# Editing an antibody Fv against a Rothia DUF2218 protein

Our target was a DUF2218 domain-containing protein from Rothia: MTETPQENTAVPAENQPAENYPAAESLPVRQRAVVATDRPARYIKQLGSHMGRKLGTAELPDGIRLTFNRDGIFRGYGDLRETDGALVMEVRAESDEQAAHLADVLDRHLVRFGERDELTVNFEAVPAS

We started from this antibody Fv: VH: QVQLVQSGAEVKKPGSSVKVSCKASGYTFTISVISWVRQAPGQGLEWMGRINPRYDTTNYAQKFQGRVTITADKSTSTAYMELSSLRSEDTAVYYCARYEFSPSDQDSLVYWGQGTTVTVSS VL: QSVLTQPPSASGTPGQRVTISCSGSSSLIRGSYVNWYQQLPGTAPKLLIYDNNDRHRGVPDRFSGSKSGTSASLAISGLQSEDEADYYCAAWDYSLKAGVFGGGIKLTVL

Predicted starting complex, target first:
């Protein structure tokens, strides 16, 4: 029996390694939300743990990067960073439509986790400067 | 306990409008999106549209664009679906359903209302 | 415009394994996650499988989902009479921002 126990799909097959994805800096559309909270690190951990079951995750200096990929169809990144008194969420995508979708996904997940905290989430376009 | 309770059955004439309500309870109304799905007799499920009550934003299936209006009243935790210019082929059971988020970027319809039968006949 | 295609019916006998199929465009099947719903007569649909292959809470492990290429499958092992129902695949069309259901498949338990 030559069938190798190839565990390259220990995560769902749609969650591919990032080597085939554009560099974040090359993505033209950015939206950012600065969410005031006294527990930004806790939300980052909750979002990363929950969404990382299906999405790619990578460590950032002050947070994580989520890679939104479905069976080789890359939609963009969601960066979650801790700052003093805030969780900063930033999406990067190829189009305004894709960026808005990723922003909506992060908004809904954060609001669900922070239901008791009455969080305010306002994604705004980040100028190309 | 998440519950979605819909308004009662309606009989309508062609050319009129129907407005079906969906009262949500057991959760904070603004944390989730409500979708509307219909099913004609002997037919499959058909996605009509959705509303995010937090932002009052909607998406509609192309087939219903221009005839469907989905709204939400945050003060009563109630979503509404209004379908205008009714035809006999709009005879169906209309469901509201609430998404539950998942680890992916796609949610699933976990909580369903009991359905509202709308009959369009002359 | 976006379409998920299912055969209109399938059948099996108690104890057997049945596979129910769903096909669609690459943008629907590969580009989104496939969900599976069960609908018993006269009731609202019930979520069985989400995100291609994850069982919703309370769903027996004899139900399983899979996805390959532009096709998705729901497998039911140890078929029981109460599994007689309509089954729908569903996906999300990200460009149209719309949900899509398959046409449904009536499973008969002989």
């Amino acid at each position: 029996m030559t069938e190798t126990p190839q565990e390259n799909t220990a995560v769902p097959a749609e969650n591919q390694p990032a080597e085939n994805y554009p560099a974040a800096e090359s993505l033209p559309v950015r939206q950012r939300a600065v969410v005031a909270t006294d527990r930004p690190a806790r939300y980052i951990k909750q979002l990363g743990s929950h969404m990382g079951r299906k999405l790619g995750t990578a460590e950032l200096p002050d947070g994580i990067r989520l890679t939104f990929n479905r069976d080789g169809i890359f939609r963009g990144y969601g960066d979650l960073r801790e700052t003093d008194g805030a969780l900063v969420m930033e999406v990067r995508a190829e189009s305004d439509e894709q960026a808005a979708h990723l922003a909506d996904v992060l908004d809904r997940h954060l609001v669900r986790f922070g239901e008791r905290d009455e969080l305010t989430v306002n994604f705004e376009a980040v100028p190309a400067s | 306990q998440v519950q979605l309770v819909q308004s009662g059955a309606e009989v309508k004439k062609p050319g009129s409008s129907v407005k079906v309500s969906c009262k949500a309870s057991g959760y904070t109304f603004t944390i989730s999106v409500i979708s509307w799905v219909r099913q004609a007799p002997g037919q499959g499920l058909e996605w009509m549209g959705r509303i995010n009550p937090r932002y009052d934003t909607t998406n509609y299936a192309q087939k219903f664009q221009g005839r469907v209006t989905i709204t939400a009243d945050k003060s009563t935790s109630t979503a509404y679906m209004e379908l205008s210019s009714l035809r006999s082929e709009d005879t169906a059971v209309y469901y509201c359903a609430r998404y539950e988020f998942s680890p992916s970027d796609q949610d699933s319809l976990v909580y369903w209302g009991q359905g509202t039968t709308v009959t369009v006949s002359s | 415009q976006s379409v998920l295609t299912q055969p209109p019916s399938a059948s099996g006998t108690p104890g057997q394994r049945v596979t129910i199929s769903c096909s669609g465009s690459s943008s629907l099947i590969r580009g989104s996650y496939v969900n599976w719903y069960q609908q018993l007569p006269g009731t609202a649909p019930k979520l069985l499988i989400y995100d291609n292959n994850d069982r919703h809470r309370g769903v027996p492990d004899r139900f399983s989902g899979s996805k390959s290429g532009t096709s998705a499958s729901l497998a039911i092992s140890g078929l029981q009479s109460e599994d007689e129902a309509d089954y729908y695949c569903a996906a999300w069309d990200y460009s149209l921002k719309a949900g899509v259901f398959g046409g449904g498949i009536k499973l008969t338990v002989l």

The site centred on two helical stretches of the target, His50 to Lys54 and His101 to Glu115, with Arg70 and Asp71 alongside. HC and LC mark the antibody's heavy and light chains, each numbered sequentially. Every structure and effect on binding here was a model's prediction, presumably reasonable but never measured. Each round built on the best design so far, the working design.

## Round 1: HC Tyr55 to Ile

HC Tyr55, in CDR-H2, hydrogen-bonded to target Asp107 and the backbone of target Val121. With Ile there, predicted affinity decreased relative to the working design. The variant had no reliable pose, but losing the hydroxyl probably cost both bonds.

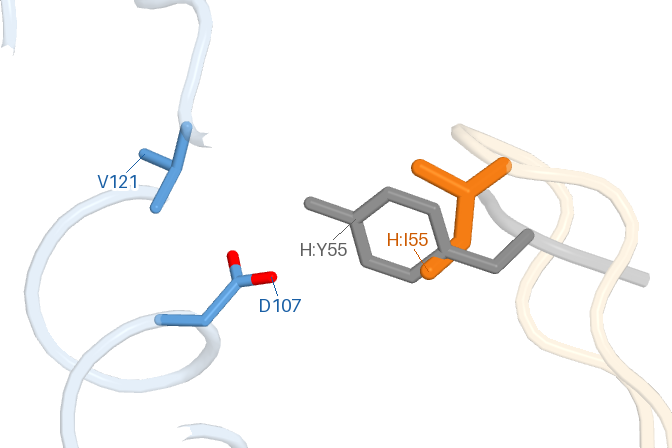
HC Tyr55 (gray) to Ile (orange), with target Asp107 and Val121 in blue. In every panel, a dashed line is a polar contact in that particular model; some don't hold up in repeat predictions, and the text doesn't count them.

## Round 2: HC Phe101 to Trp, LC Ser32 to Lys

HC Phe101, in CDR-H3, rested against target Arg112, while LC Ser32, in CDR-L1, grazed target Arg70. Introducing Trp and Lys gave a steep decline in predicted binding. No trustworthy pose emerged. The larger ring may have crowded the helix, or Lys may have repelled target Arg70.

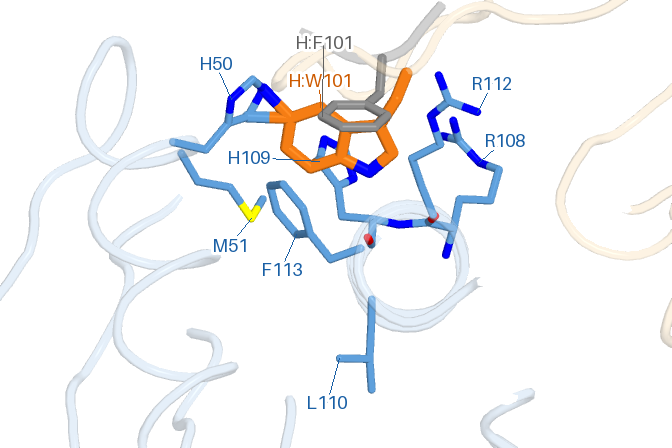
HC Phe101 to Trp, with target Arg108, His109 and Arg112.

## Round 3: LC Asp51 to Tyr

LC Asp51, in CDR-L2, met target Lys54 through packing and a backbone hydrogen bond. Were Tyr put there, the model predicted, recognition would deteriorate sharply. The complex could not be placed confidently. A small acid presumably suited that lysine better than a bulky neutral ring.

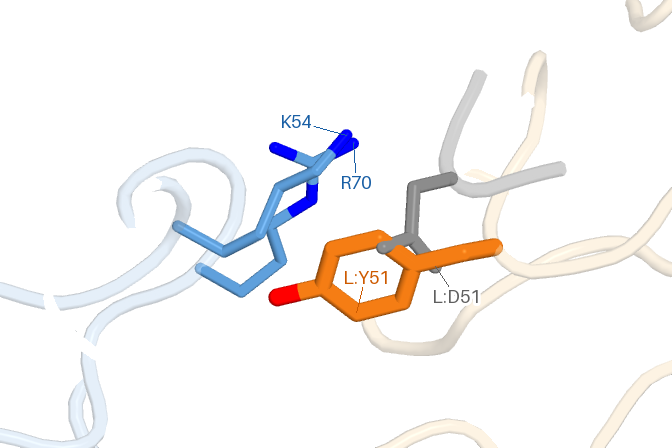
LC Asp51 to Tyr, with target Lys54 and Arg70.

## Round 4: HC Arg54 to Tyr, HC Ser102 to Gly

HC Arg54, in CDR-H2, touched target Val111 and hydrogen-bonded to target Leu119's backbone. HC Ser102, in CDR-H3, made a backbone hydrogen bond to target His109. With both edits, modelled affinity fell below the working design's. The pose was uncertain, and either the loss of arginine's reach or a loop loosened by glycine could have been responsible.

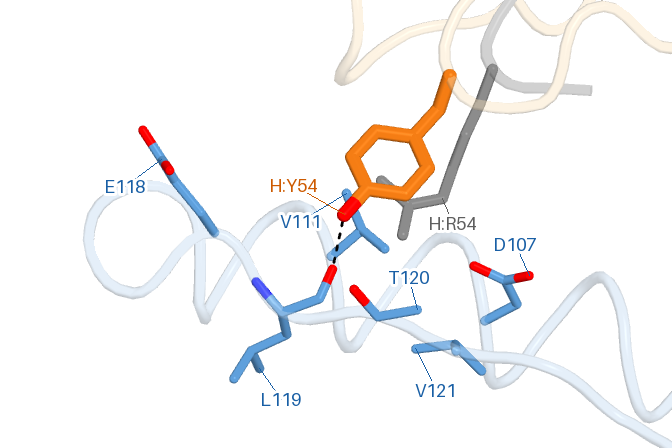
HC Arg54 to Tyr, with target Asp107, Val111 and Leu119.

## Round 5: HC Thr28 to His, HC Asp105 to Gln

HC Thr28, in CDR-H1, hydrogen-bonded to target Glu115, and HC Asp105, in CDR-H3, leaned on target Val105. Bringing in His and Gln produced a large drop in computed binding. Either larger side chain might have fitted poorly, though no dependable structure showed which.

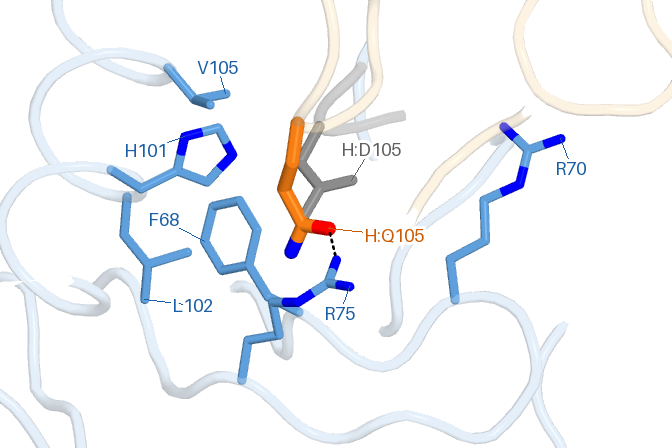
HC Asp105 to Gln, with target Arg70, His101 and Val105.

## Round 6: HC Phe101 to Leu

This time HC Phe101, against target Arg112, changed alone. Should it become Leu, recognition was expected to improve, and the edit was kept. Leu nestled against target Arg108, His109 and Arg112. A smaller aliphatic group apparently followed this helix better than an aromatic ring.

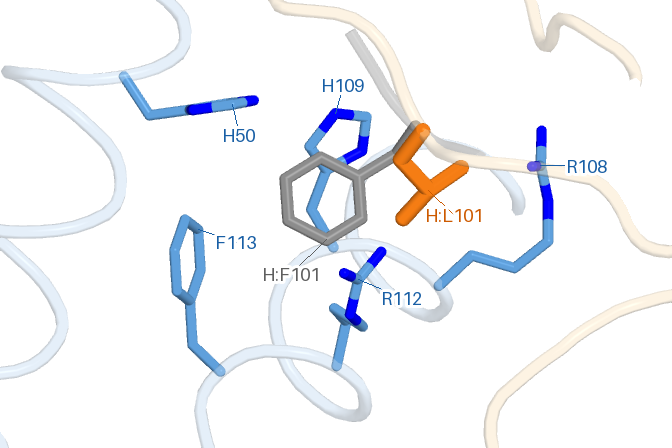
HC Phe101 to Leu, with target Arg108, His109 and Arg112.

## Round 7: HC Thr30 to Arg

HC Thr30, in CDR-H1, only brushed target Val111. With Arg there, predicted affinity increased, and this became the working design. Arg made glancing contact with target Glu115 and Glu118, so loose charge attraction may have helped. Elsewhere, HC Arg54 gained a salt bridge to target Asp107, while HC Ser102 lost a backbone hydrogen bond to target His50.

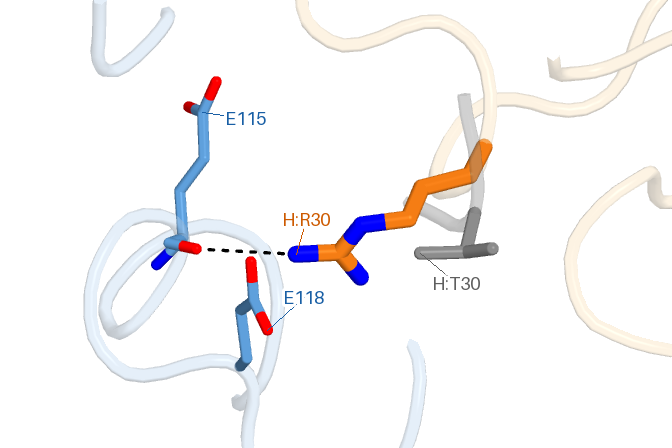
HC Thr30 to Arg, with target Glu115 and Glu118.

## Round 8: HC Asp105 to Ile

By now HC Asp105 touched target Phe68 and Val105, formed a salt bridge with target Arg75 and hydrogen-bonded to target His101. Introducing Ile brought a severe decline in modelled binding. There was no convincing pose, but a branched hydrophobe could replace neither side-chain polar interaction and was perhaps too bulky.

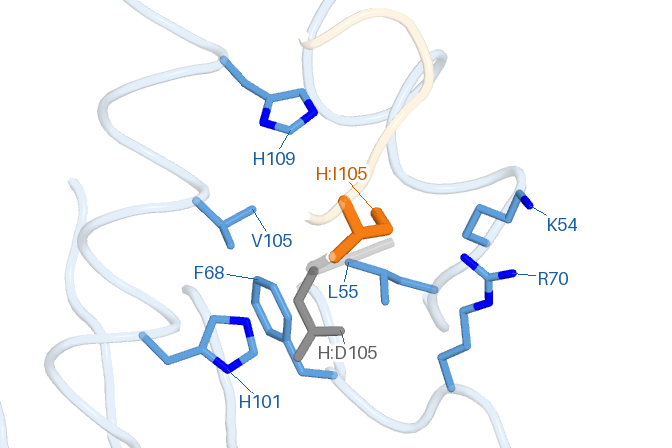
HC Asp105 to Ile, with target Phe68, His101 and Val105.

## Round 9: LC Asp54 to Phe, LC Tyr94 to Trp

LC Asp54, in CDR-L2, formed salt bridges with target Lys54 and Arg70. LC Tyr94, in CDR-L3, hydrogen-bonded to target Arg75 and touched target His101. Were both edits made, the model said, recognition would improve, so both were carried forward.

Phe lay against target Arg53 and Lys54, plausibly along their hydrocarbon stems, and Trp against target Arg70 and His101. Meanwhile HC Arg54 lost its bond to target Leu119, and HC Pro103 its contact with target Lys54. This round alone could not divide the credit.

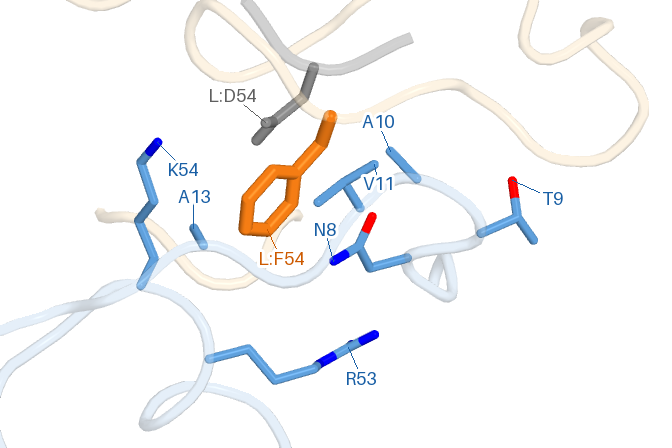
LC Asp54 to Phe, with target Arg53 and Lys54.

## Round 10: HC Asp105 to Gly, LC Arg57 to His

HC Asp105 now sat among target Phe68, His101 and Val105, forming a salt bridge with target Arg70. LC Arg57, in CDR-L2, had no consistent partner. With Gly and His, computed affinity rose, and both joined the working design.

Gly made a backbone hydrogen bond to target Arg108, while His found no lasting contact. At target Asp71, LC Arg30 gained a hydrogen bond and LC Asn52 lost one. Removing a side chain may have let CDR-H3 settle, although neither edit was tested alone.

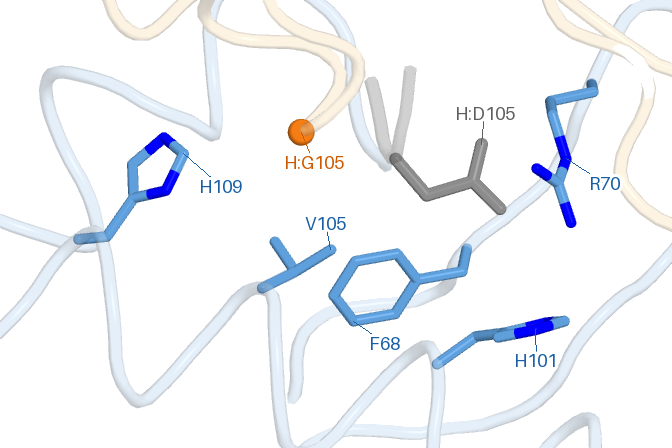
HC Asp105 to Gly, with target Phe68, Arg70, His101 and Val105.

## Round 11: HC Gly105 to Tyr, LC Asn53 to Glu

HC Gly105 held that bond to target Arg108, and LC Asn53, in CDR-L2, hydrogen-bonded to target Lys54. Putting in Tyr and Glu gave a large loss of predicted binding. The pose was unresolved. Crowding at HC position 105 would fit the Gln and Ile results, but Glu may also have contributed.

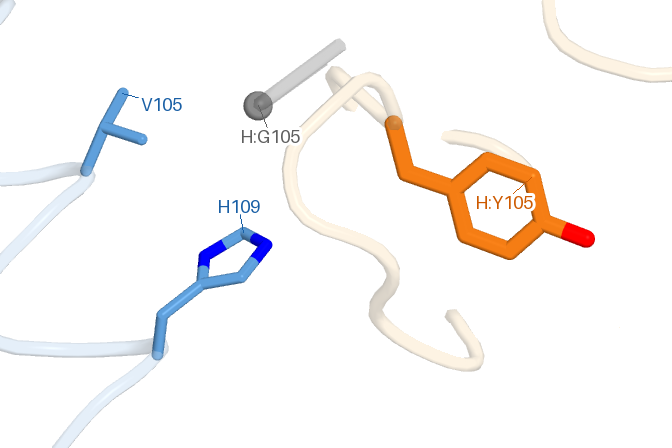
HC Gly105 to Tyr, overlaid on the earlier pose, with target Val105 and His109.

## Round 12: HC Ser102 to Tyr

HC Ser102 still bonded through its backbone to target His109. Should it become Tyr, recognition was predicted to worsen greatly. No firm pose resulted, but a large ring probably kept that backbone from approaching the helix.

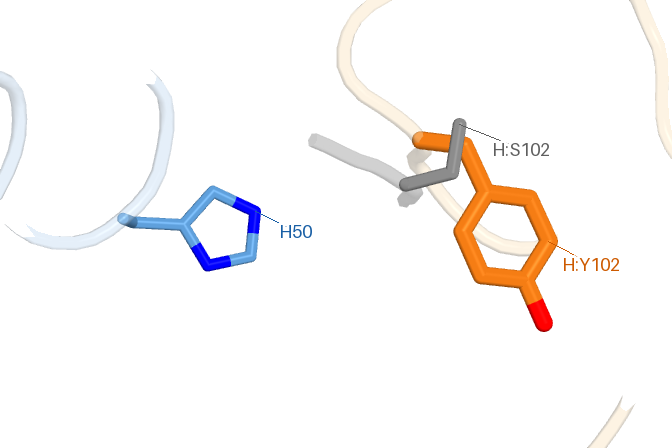
HC Ser102 to Tyr, with target His50.

## Round 13: HC Leu101 to Ser, LC Asn52 to Lys

HC Leu101 contacted target Arg108, His109 and Arg112, while LC Asn52, in CDR-L2, skimmed target Lys54. With Ser and Lys, modelled affinity fell far below the working design's. The structure was unreliable. Ser likely sacrificed packing, and Lys may have repelled the target's lysine.

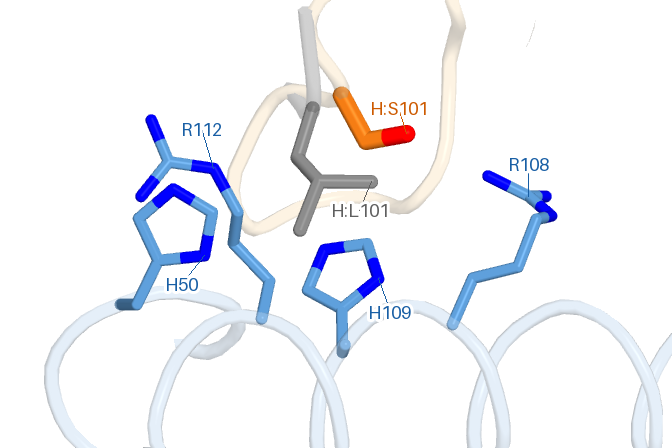
HC Leu101 to Ser, overlaid on the earlier pose, with target Arg108, His109 and Arg112.

## Round 14: LC Trp94 to Tyr

LC Trp94 rested on target Arg70 and His101. Restoring Tyr gave essentially no shift in predicted binding, so Trp stayed. Tyr touched the same residues, and LC Tyr50 gained a hydrogen bond to target Arg53. Either ring seemed adequate, suggesting that LC Phe54 had supplied the gain in round 9.

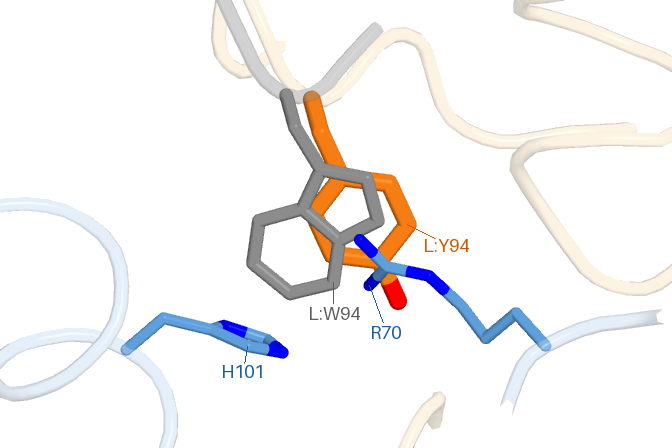
LC Trp94 to Tyr, with target Arg70 and His101.

## Round 15: HC Arg30 to Asp, LC Asp51 to Tyr

HC Arg30 lightly touched target Glu115 and Glu118, and LC Asp51 still met target Lys54. Were both edits made, recognition was expected to deteriorate steeply. No credible pose formed. This Tyr had already been damaging alone, so any repulsion between the new Asp and the glutamates remained conjecture.

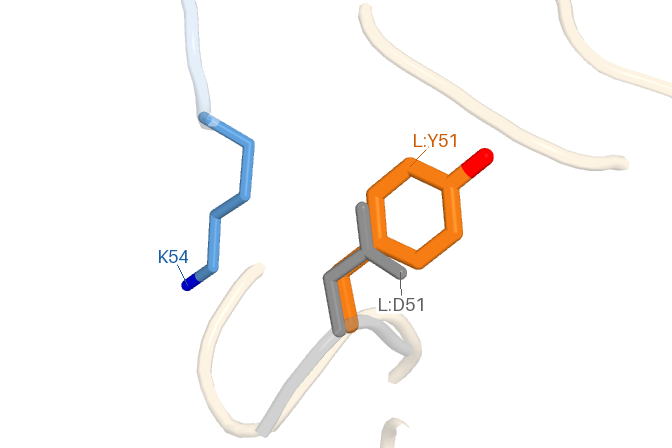
LC Asp51 to Tyr, overlaid on the earlier pose, with target Lys54.

## The resulting design and what the target wanted

The best design overall came from round 10: VH: QVQLVQSGAEVKKPGSSVKVSCKASGYTFRISVISWVRQAPGQGLEWMGRINPRYDTTNYAQKFQGRVTITADKSTSTAYMELSSLRSEDTAVYYCARYELSPSGQDSLVYWGQGTTVTVSS VL: QSVLTQPPSASGTPGQRVTISCSGSSSLIRGSYVNWYQQLPGTAPKLLIYDNNFRHHGVPDRFSGSKSGTSASLAISGLQSEDEADYYCAAWDWSLKAGVFGGGIKLTVL

It carried HC Thr30 to Arg, Phe101 to Leu and Asp105 to Gly, plus LC Asp54 to Phe, Arg57 to His and Tyr94 to Trp. Its interface was modelled confidently, and its predicted binding was far better than the start's.

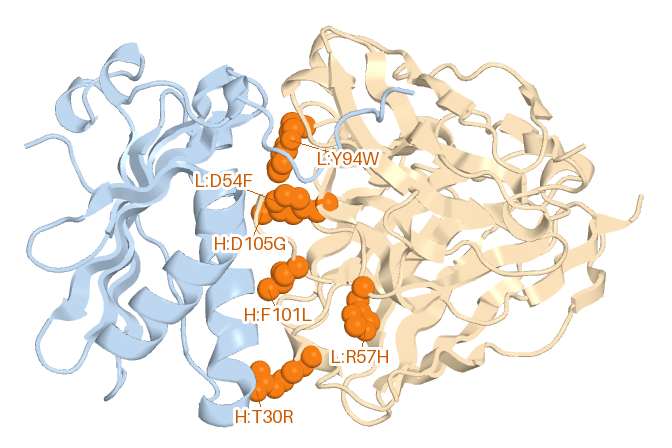
The final complex, with the target pale blue, the binder pale orange and the changed side chains as orange spheres.

So what did this target want? In CDR-H3, the predictions favored compact residues: Leu at HC 101 against the target's Arg108 to Arg112 stretch, Ser at HC 102 and probably Gly at HC 105. Nearby, HC Glu100 and Asp107, never edited, paired with those arginines. They also favored hydrogen-bonding HC Tyr55 at target Asp107, supported by HC Arg54, and a positive HC residue 30 near the target's glutamates.

Around target Lys54, the predictions favored small, acidic LC Asp51 and probably aromatic LC Phe54, while LC 94 accepted Tyr or Trp. They argued against added bulk at HC 101, 102 and 105 or LC 51, and against trading HC Tyr55 for a purely hydrophobic side chain.